# Nanobody edits against a helical face of prefoldin subunit 6

A helical surface rich in charged side chains poses a hard chemical problem: a binder must replace the water around those groups with suitable partners while covering the small nonpolar patches between them. This site on prefoldin subunit 6 from Sordariomycetes is such a surface. All structures and binding effects described here are computed, and none has been measured in a laboratory.

Target sequence: MAEVQARLQALSEDFQKLQQELQEVVNARQRAASQKEENLGEFEKLEEDETIYKITGPVLLKQDKIEAESTVKGRLDFISGEISRLEDQITDLQDKLEKKKVEIIQLQSSAQAGAAPPGAAKGKEAA

Starting nanobody: DVQLVESGGGLVQAGGSLGLSCAASGTTIKDHIMGWYRQAPGKQREMVATSVDSSYSVYADSAKGRFTISRDNAKNTVYLQMNSLKPEDTAVYYCNYVKGKRDGPVEQYWGQGTQVTVSS

Structure prediction before any mutation:
Amino acid sequence: MAEVQARLQALSEDFQKLQQELQEVVNARQRAASQKEENLGEFEKLEEDETIYKITGPVLLKQDKIEAESTVKGRLDFISGEISRLEDQITDLQDKLEKKKVEIIQLQSSAQAGAAPPGAAKGKEAA
Amino acid sequence: DVQLVESGGGLVQAGGSLGLSCAASGTTIKDHIMGWYRQAPGKQREMVATSVDSSYSVYADSAKGRFTISRDNAKNTVYLQMNSLKPEDTAVYYCNYVKGKRDGPVEQYWGQGTQVTVSS
Repeated sequence: MAEVQARLQALSEDFQKLQQELQEVVNARQRAASQKEENLGEFEKLEEDETIYKITGPVLLKQDKIEAESTVKGRLDFISGEISRLEDQITDLQDKLEKKKVEIIQLQSSAQAGAAPPGAAKGKEAA
Repeated sequence: DVQLVESGGGLVQAGGSLGLSCAASGTTIKDHIMGWYRQAPGKQREMVATSVDSSYSVYADSAKGRFTISRDNAKNTVYLQMNSLKPEDTAVYYCNYVKGKRDGPVEQYWGQGTQVTVSS
């Protein structure tokens, strides 16, 4: 009884910690997705055949469009890598949560089965 | 050392179709921005299509509805399917790979180009 309750408490605490970690990673992925949407919008505006001057340069050049495209694509590439990493973390945490849930269910089932009278046929309901 | 090798260019009649390939080596293209640019004689190089990921692509207005960029991560290859070709599509087509960084300069890699000629 005390051993089962202590183990259930530990598993429940692990489950709650994993849920909190999952929420944090999901929030981070959503922020990265919002940044990606902003950069996709910037990229699409560049392709509307607009001339764009990058502020870091003192000289306006007609070829600045290719440089601006490169800069936006660089940011998109970095953000996509971040999203991919965060998605992997989400999958890992979801697997850990599912395994923890199964452990809790199995422990509860074993405790209920162990409460049935030994040697009784079919373990008639005790409650 | 990243290398990009384009292939599939050639001569085609207006209204025809042509498929380009870009084989990458020295890197994997998965999760990276890949694209196609083109440059006609006396003109500036321009974006034609960019694959942002396996689900999202951006096209120049001149390419929309006619060109399709795709990728095969297992073959480390990017493709450009060009349909309904016009003489205005005549250019050298370049494969592009960008390596982004949180800080620091963007690294760009280009292939040698493949000539596409569309006759009227």

Numbering runs sequentially along each chain and follows no antibody scheme. At the start, the binder's CDR1 loop lies against target Asp77 and Ser84, CDR2 covers target Leu40 and Phe43, and CDR3 follows the target helix from Ser70 to Phe78. Each round is compared with the best design so far, and its edits are kept only where stated.

## Round 1: D31Y+I33N+K99Y+R102V

Binder Asp31 hydrogen-bonds to target Ser84, while Ile33 rests against target Leu76 and Asp77. Binder Lys99 grazes that aspartate, and Arg102 lies against target Phe78. Replacing all four is expected to reduce affinity sharply, and no reliable binding pose emerges. Polar asparagine may cover the target leucine poorly, though its effect is not isolated.

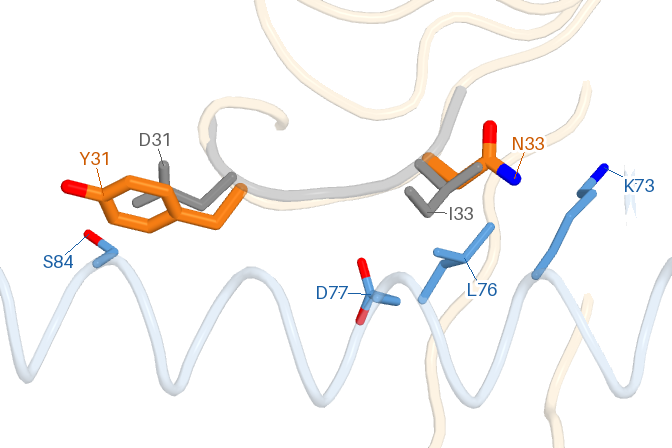
I33N and D31Y overlaid on the earlier pose, with old side chains gray, new ones orange, and target Lys73, Leu76, Asp77 and Ser84 blue. Only one of the repeated predictions is pictured each time, with dashes for its possible hydrogen bonds; the discussion ignores those that don't recur across predictions.

## Round 2: D31S+Y56F+V58I+G100L

Besides Asp31, these edits replace binder Tyr56, which touches target Leu40 and hydrogen-bonds to Glu44; Val58, which meets target Phe43 and Glu44; and Gly100, whose backbone bonds to target Asp77. Affinity is expected to fall. The pose is uncertain, but phenylalanine lacks tyrosine's bonding hydroxyl, and leucine may restrict a backbone shape that glycine allows.

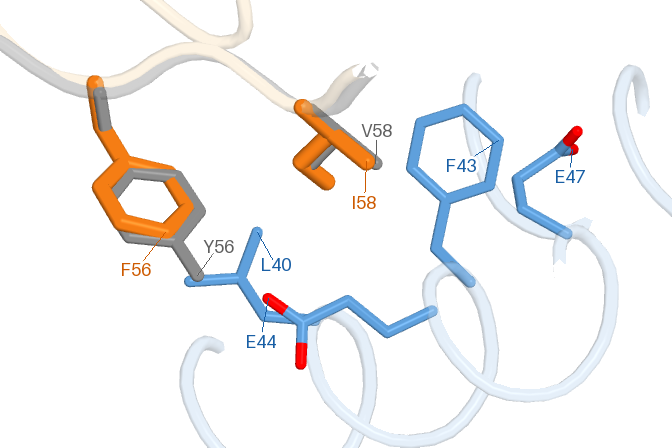
Y56F and V58I overlaid on the earlier pose, with target Leu40, Phe43 and Glu44.

## Round 3: R102M

Binder Arg102 leans on the ring of target Phe78. Methionine here is expected to reduce affinity. It keeps that contact and also reaches target Arg75 and Ile79, so the contacts do not explain the loss. Arginine's positive charge may suit the acidic groups along this helix.

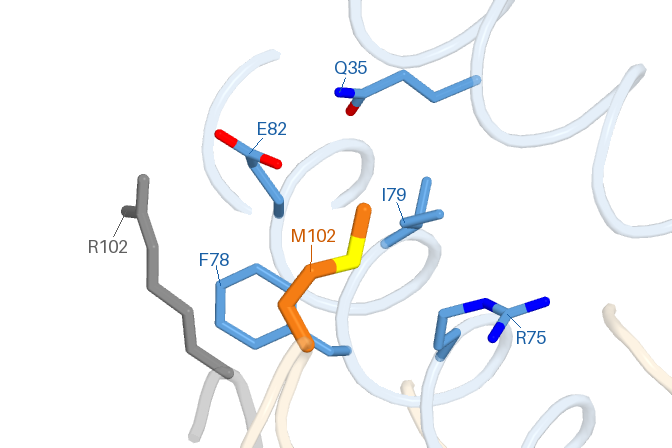
R102M with target Arg75, Phe78 and Ile79.

## Round 4: V52N+Y56N+N96V+V98E

Binder Val52 and Tyr56 cover target Leu40, while binder Asn96 hydrogen-bonds to target Lys73 and Val98 lies alongside that lysine. A large reduction in affinity is expected, with no dependable pose. The set probably strips nonpolar cover from the target while also depriving the lysine of a polar partner.

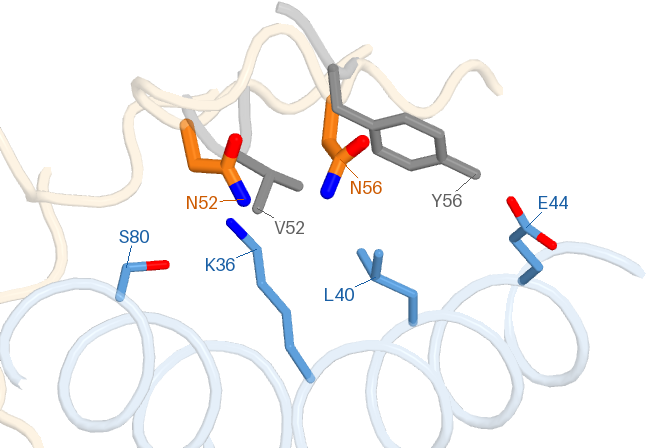
V52N and Y56N overlaid on the earlier pose, with target Leu40 and Glu44.

## Round 5: T50S

Binder Thr50 sits against target Phe43. Serine, just one methyl group smaller, is expected to reduce affinity greatly. The binder can no longer be placed with confidence, suggesting that the methyl provides important packing against the aromatic ring.

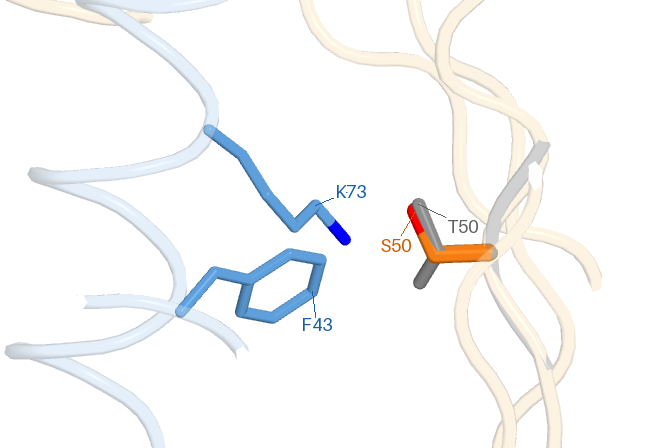
T50S overlaid on the earlier pose, with target Phe43 and Lys73.

## Round 6: H32S+V52N+G100D+K101D

Binder His32 and the Gly100 backbone hydrogen-bond to target Asp77. Binder Val52 touches target Leu40, and Lys101 brushes target Gly74 and Phe78. Together the edits are expected to reduce affinity severely. No clear pose results, perhaps because target Asp77 loses a partner and gains like-charged neighbours.

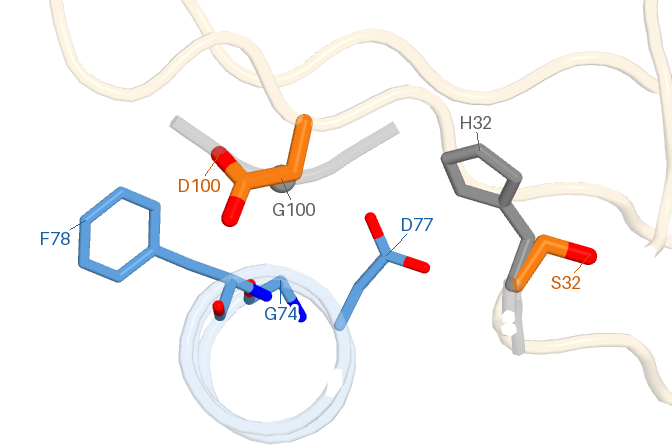
G100D and H32S overlaid on the earlier pose, with target Gly74, Asp77 and Phe78.

## Round 7: V52W

Binder Val52 makes a compact nonpolar contact with target Leu40. With tryptophan in its place, expected affinity drops steeply and the pose becomes unreliable. The indole is probably too bulky for the space, despite its hydrophobic character.

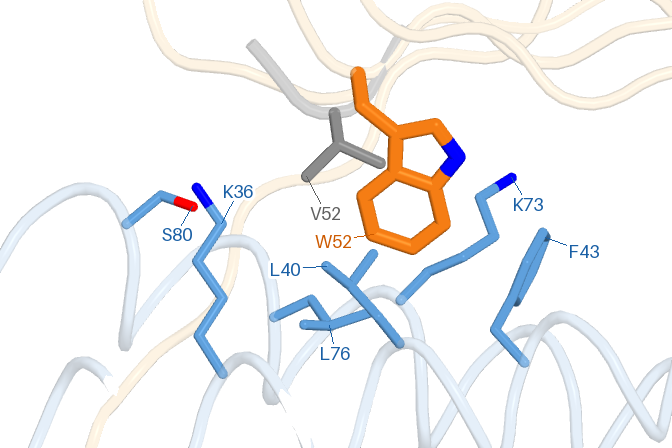
V52W with target Leu40, Phe43 and Leu76.

## Round 8: I33D+T50W+Y56I+V106E

Binder Ile33 meets target Leu76 and Asp77, Thr50 meets target Phe43, Tyr56 meets target Leu40 and Glu44, and Val106 meets target Ser70 and Gly74. This combination is expected to reduce affinity greatly and leaves the placement unresolved. Repulsion from target Asp77 and crowding at target Phe43 are both plausible causes.

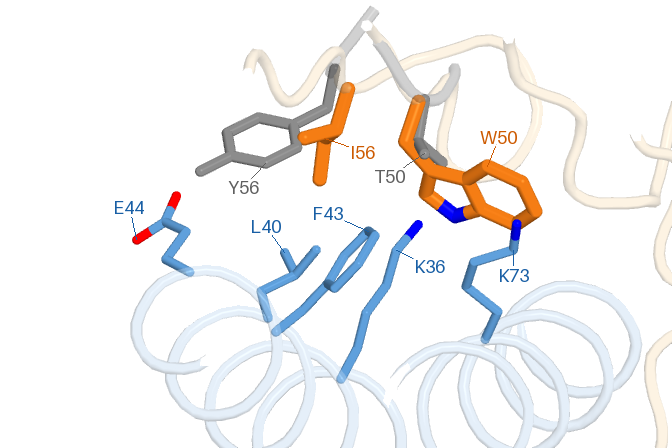
Y56I and T50W overlaid on the earlier pose, with target Leu40, Phe43 and Glu44.

## Round 9: H32Y

Binder His32 both touches and hydrogen-bonds to target Asp77. Tyrosine is expected to reduce affinity substantially, and it yields no trustworthy pose. Although it can also donate a hydrogen bond, its hydroxyl lies farther from the backbone and may overshoot the carboxylate.

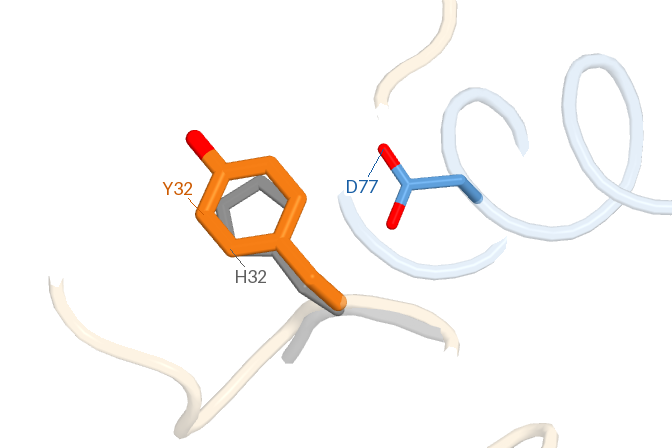
H32Y overlaid on the earlier pose, with target Asp77.

## Round 10: T50N+V52I+N96S+V98T

Binder Thr50 and Val52 contact target Phe43 and Leu40 respectively, while binder Asn96 and Val98 engage target Lys73. The expected result is much lower affinity, without a settled pose. Each change is modest, but together they may disturb close packing, and asparagine at binder position 50 lacks threonine's methyl just as serine does.

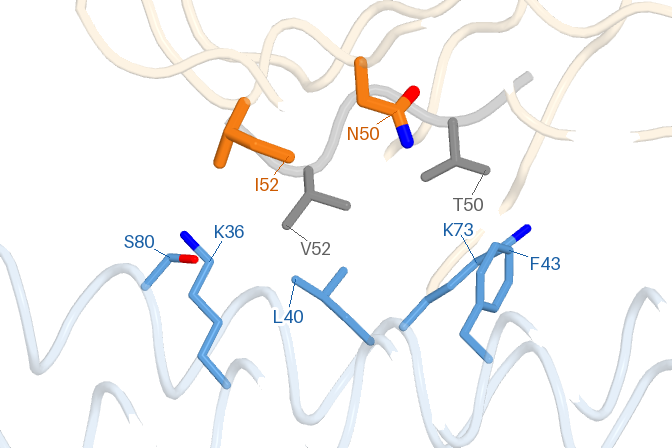
V52I and T50N with target Leu40, Phe43 and Lys73.

## Round 11: K99Y

Binder Lys99 makes only glancing contact with target Asp77. Tyrosine is expected to enhance affinity, and K99Y is carried forward in the best design so far. The new ring also just skims that aspartate, while binder framework residue Gln44 gains a contact with target Lys62. Local contacts do not explain the gain; tyrosine may act indirectly by adjusting how CDR3 sits.

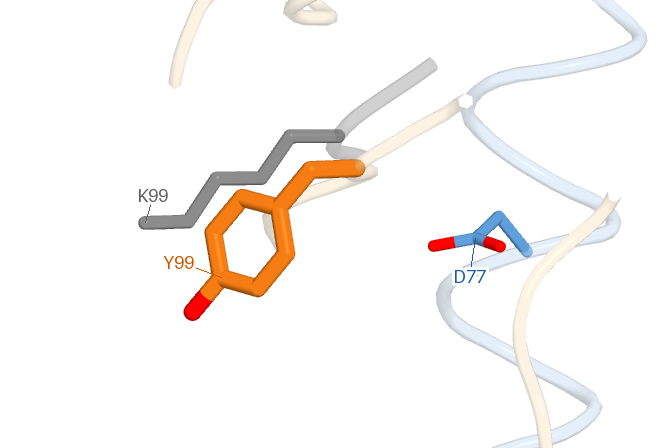
K99Y with target Asp77.

## Round 12: I33L+T50R+Y56F+V98E

In the updated design, binder Ile33 and Val98 both touch target Lys73 and Asp77, with Ile33 also covering target Leu76. Binder Thr50 still meets target Phe43, and Tyr56 meets target Leu40 and Glu44. These edits are expected to reduce affinity sharply. With no credible pose, the reasons are tentative: arginine may crowd the target phenylalanine, and glutamate may repel the target aspartate.

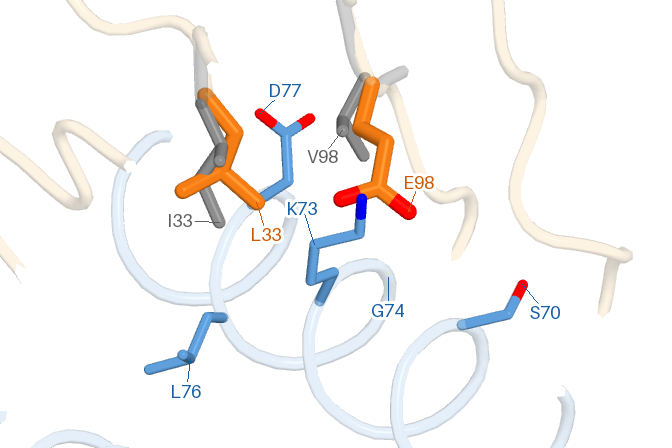
I33L and V98E overlaid on the earlier pose, with target Lys73, Leu76 and Asp77.

## Round 13: D53S+Y99K+K101Y+Q108E

Binder Asp53 forms a salt bridge with target Lys36, and Gln108 hydrogen-bonds to target Ser70 and Lys73. Binder Tyr99 and Lys101 lightly brush target Asp77 and Phe78 respectively. Affinity is expected to fall a long way, and the binder's position is unclear. Removing the salt bridge and undoing K99Y could both contribute.

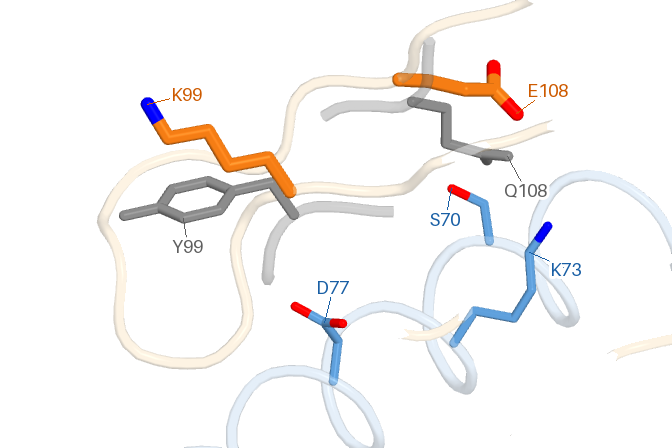
Q108E and Y99K overlaid on the earlier pose, with target Ser70, Lys73 and Asp77.

## Round 14: V106L

Binder Val106 nestles against target Ser70 and Gly74. Lengthening it to leucine is expected to reduce affinity greatly. The binder adopts a different pose, in which Leu106 retains only the glycine contact. These small target residues probably allow a close approach that a longer side chain obstructs.

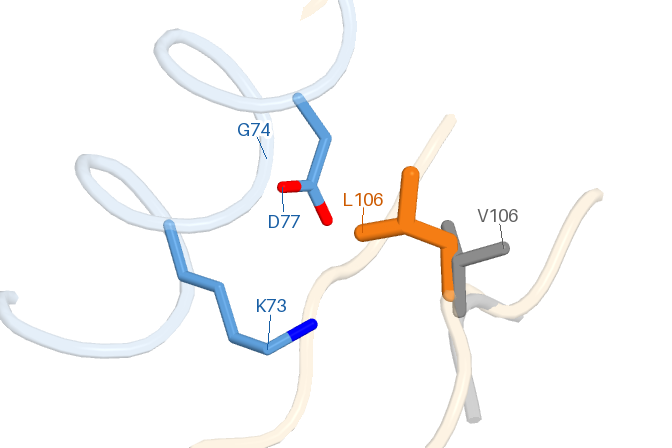
V106L with the old binder overlaid on the new pose, beside target Lys73, Gly74 and Asp77.

## Round 15: R102P

Binder Arg102 still rests against target Phe78. A reduction in affinity is expected from proline, although it preserves that contact. As with methionine, the lost positive charge may matter, and proline also constrains the loop's backbone.

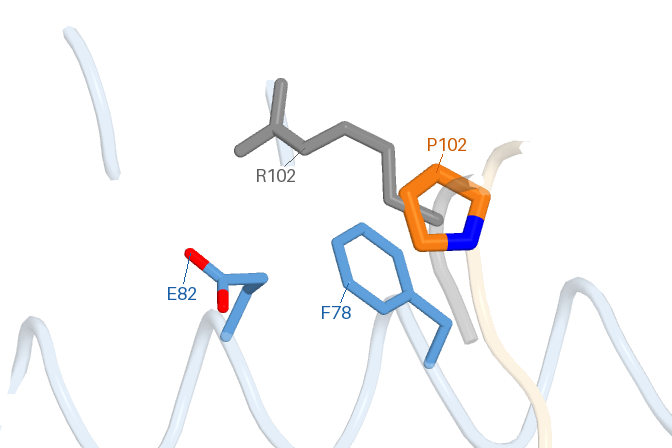
R102P with target Phe78 and Glu82.

## Round 16: D31Y+I33L+R102P+P105S

Binder Asp31 hydrogen-bonds to target Ser84, Ile33 touches target Lys73, Leu76 and Asp77, and Arg102 meets target Phe78. Binder Pro105 has no consistent target partner. The set is expected to enhance affinity, and all four edits join K99Y in the best design so far.

Binder Tyr31 now lies along target Ser84 and Arg85 and hydrogen-bonds to target Asp88, which also gains a salt bridge from binder Lys30. Binder Leu33 and Pro102 keep their predecessors' contacts, including the backbone bond from position 33 to target Asp77, while Ser105 remains without a steady partner. Binder Val52 shifts from target Leu40 to Leu76.

Tyrosine's longer reach is a plausible source of the gain, but no variant isolates it. D31Y and I33L each appear in an earlier unfavorable set, and R102P is unfavorable alone, so a set's outcome cannot be assigned to each member.

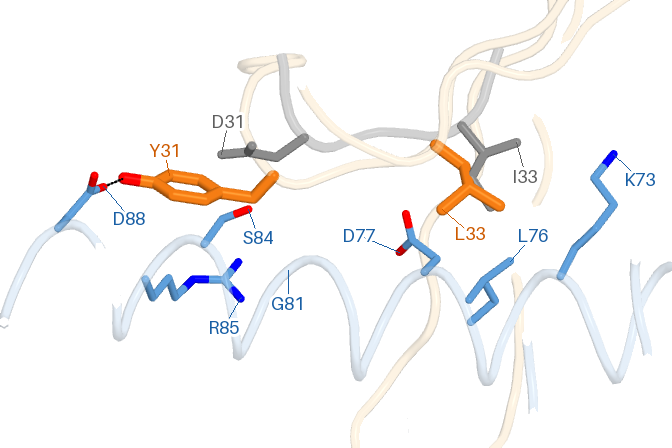
I33L and D31Y with target Leu76, Asp77, Ser84, Arg85 and Asp88.

## Round 17: V52L+D53H+P102T+V106H

Binder Val52 now touches target Leu76, Asp53 pairs with target Lys36, Pro102 meets target Phe78, and Val106 covers target Ser70 and Gly74. Changing them is expected to reduce affinity severely, and no convincing pose remains. Likely causes include the lost salt bridge and added bulk at both valine positions.

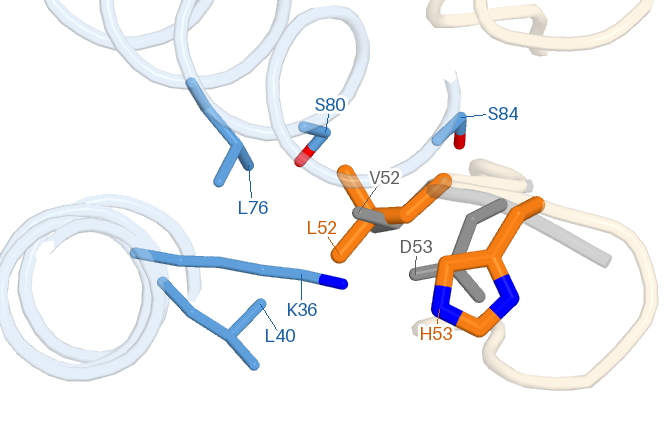
V52L and D53H overlaid on the earlier pose, with target Lys36, Leu40 and Leu76.

## Round 18: H32S

Binder His32 still lies against target Asp77 and hydrogen-bonds to it. Serine is expected to bring a large reduction in affinity, with the pose left in doubt. It is probably too short to do both jobs. Taken with H32Y, this suggests that histidine's particular size and donor geometry matter.

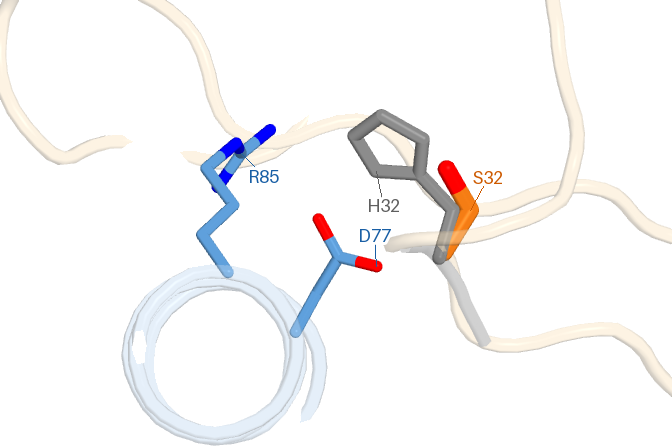
H32S overlaid on the earlier pose, with target Asp77 and Arg85.

## The resulting design: D31Y+I33L+K99Y+R102P+P105S

The best design overall comes from round 16. Its edits together are expected to enhance affinity greatly over the starting nanobody, and its interface is predicted with moderate confidence.

Final sequence: DVQLVESGGGLVQAGGSLGLSCAASGTTIKYHLMGWYRQAPGKQREMVATSVDSSYSVYADSAKGRFTISRDNAKNTVYLQMNSLKPEDTAVYYCNYVYGKPDGSVEQYWGQGTQVTVSS

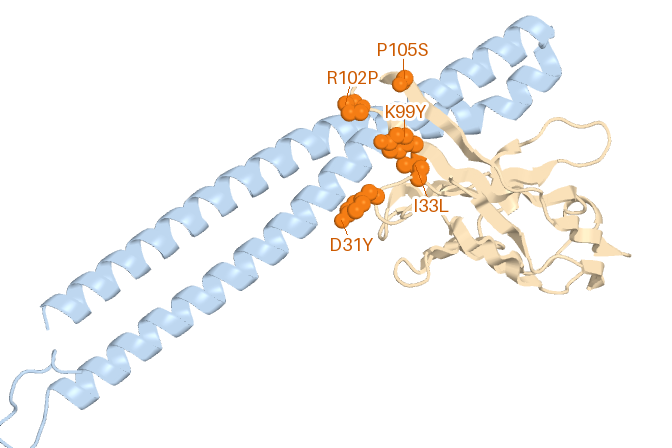
The whole final complex, with the target pale blue, the binder pale orange and side chains that differ from the start as orange spheres.

## What this target wants from a binder

The predictions favor hydrogen-bonding partners backed by nonpolar packing around the target's central charges. Target Asp77 is served by binder His32 and the backbones of Leu33 and Gly100. Target Lys73 is served by binder Tyr37, Asn96 and Gln108, with Leu33 and Val98 alongside. Of these binder positions, only His32 is tested alone.

Compact side chains are favored where the surfaces fit closely: binder Thr50 against target Phe43, Val52 near target Leu40 or Leu76, and Val106 over target Ser70 and Gly74. At the edges, the favored design keeps binder Asp53 with target Lys36 and binder Tyr56 with target Glu44, and reaches target Asp88 through binder Lys30 and Tyr31. Tyrosine is preferred to lysine at binder position 99. At position 102, single edits favor arginine even though the final design carries proline.

The predictions argue against replacing binder His32, trimming Thr50, or enlarging Val52 or Val106. More tentatively, because the evidence comes only from combined edits, they also disfavor removing the salt bridge to target Lys36 or placing new acidic side chains near target Asp77.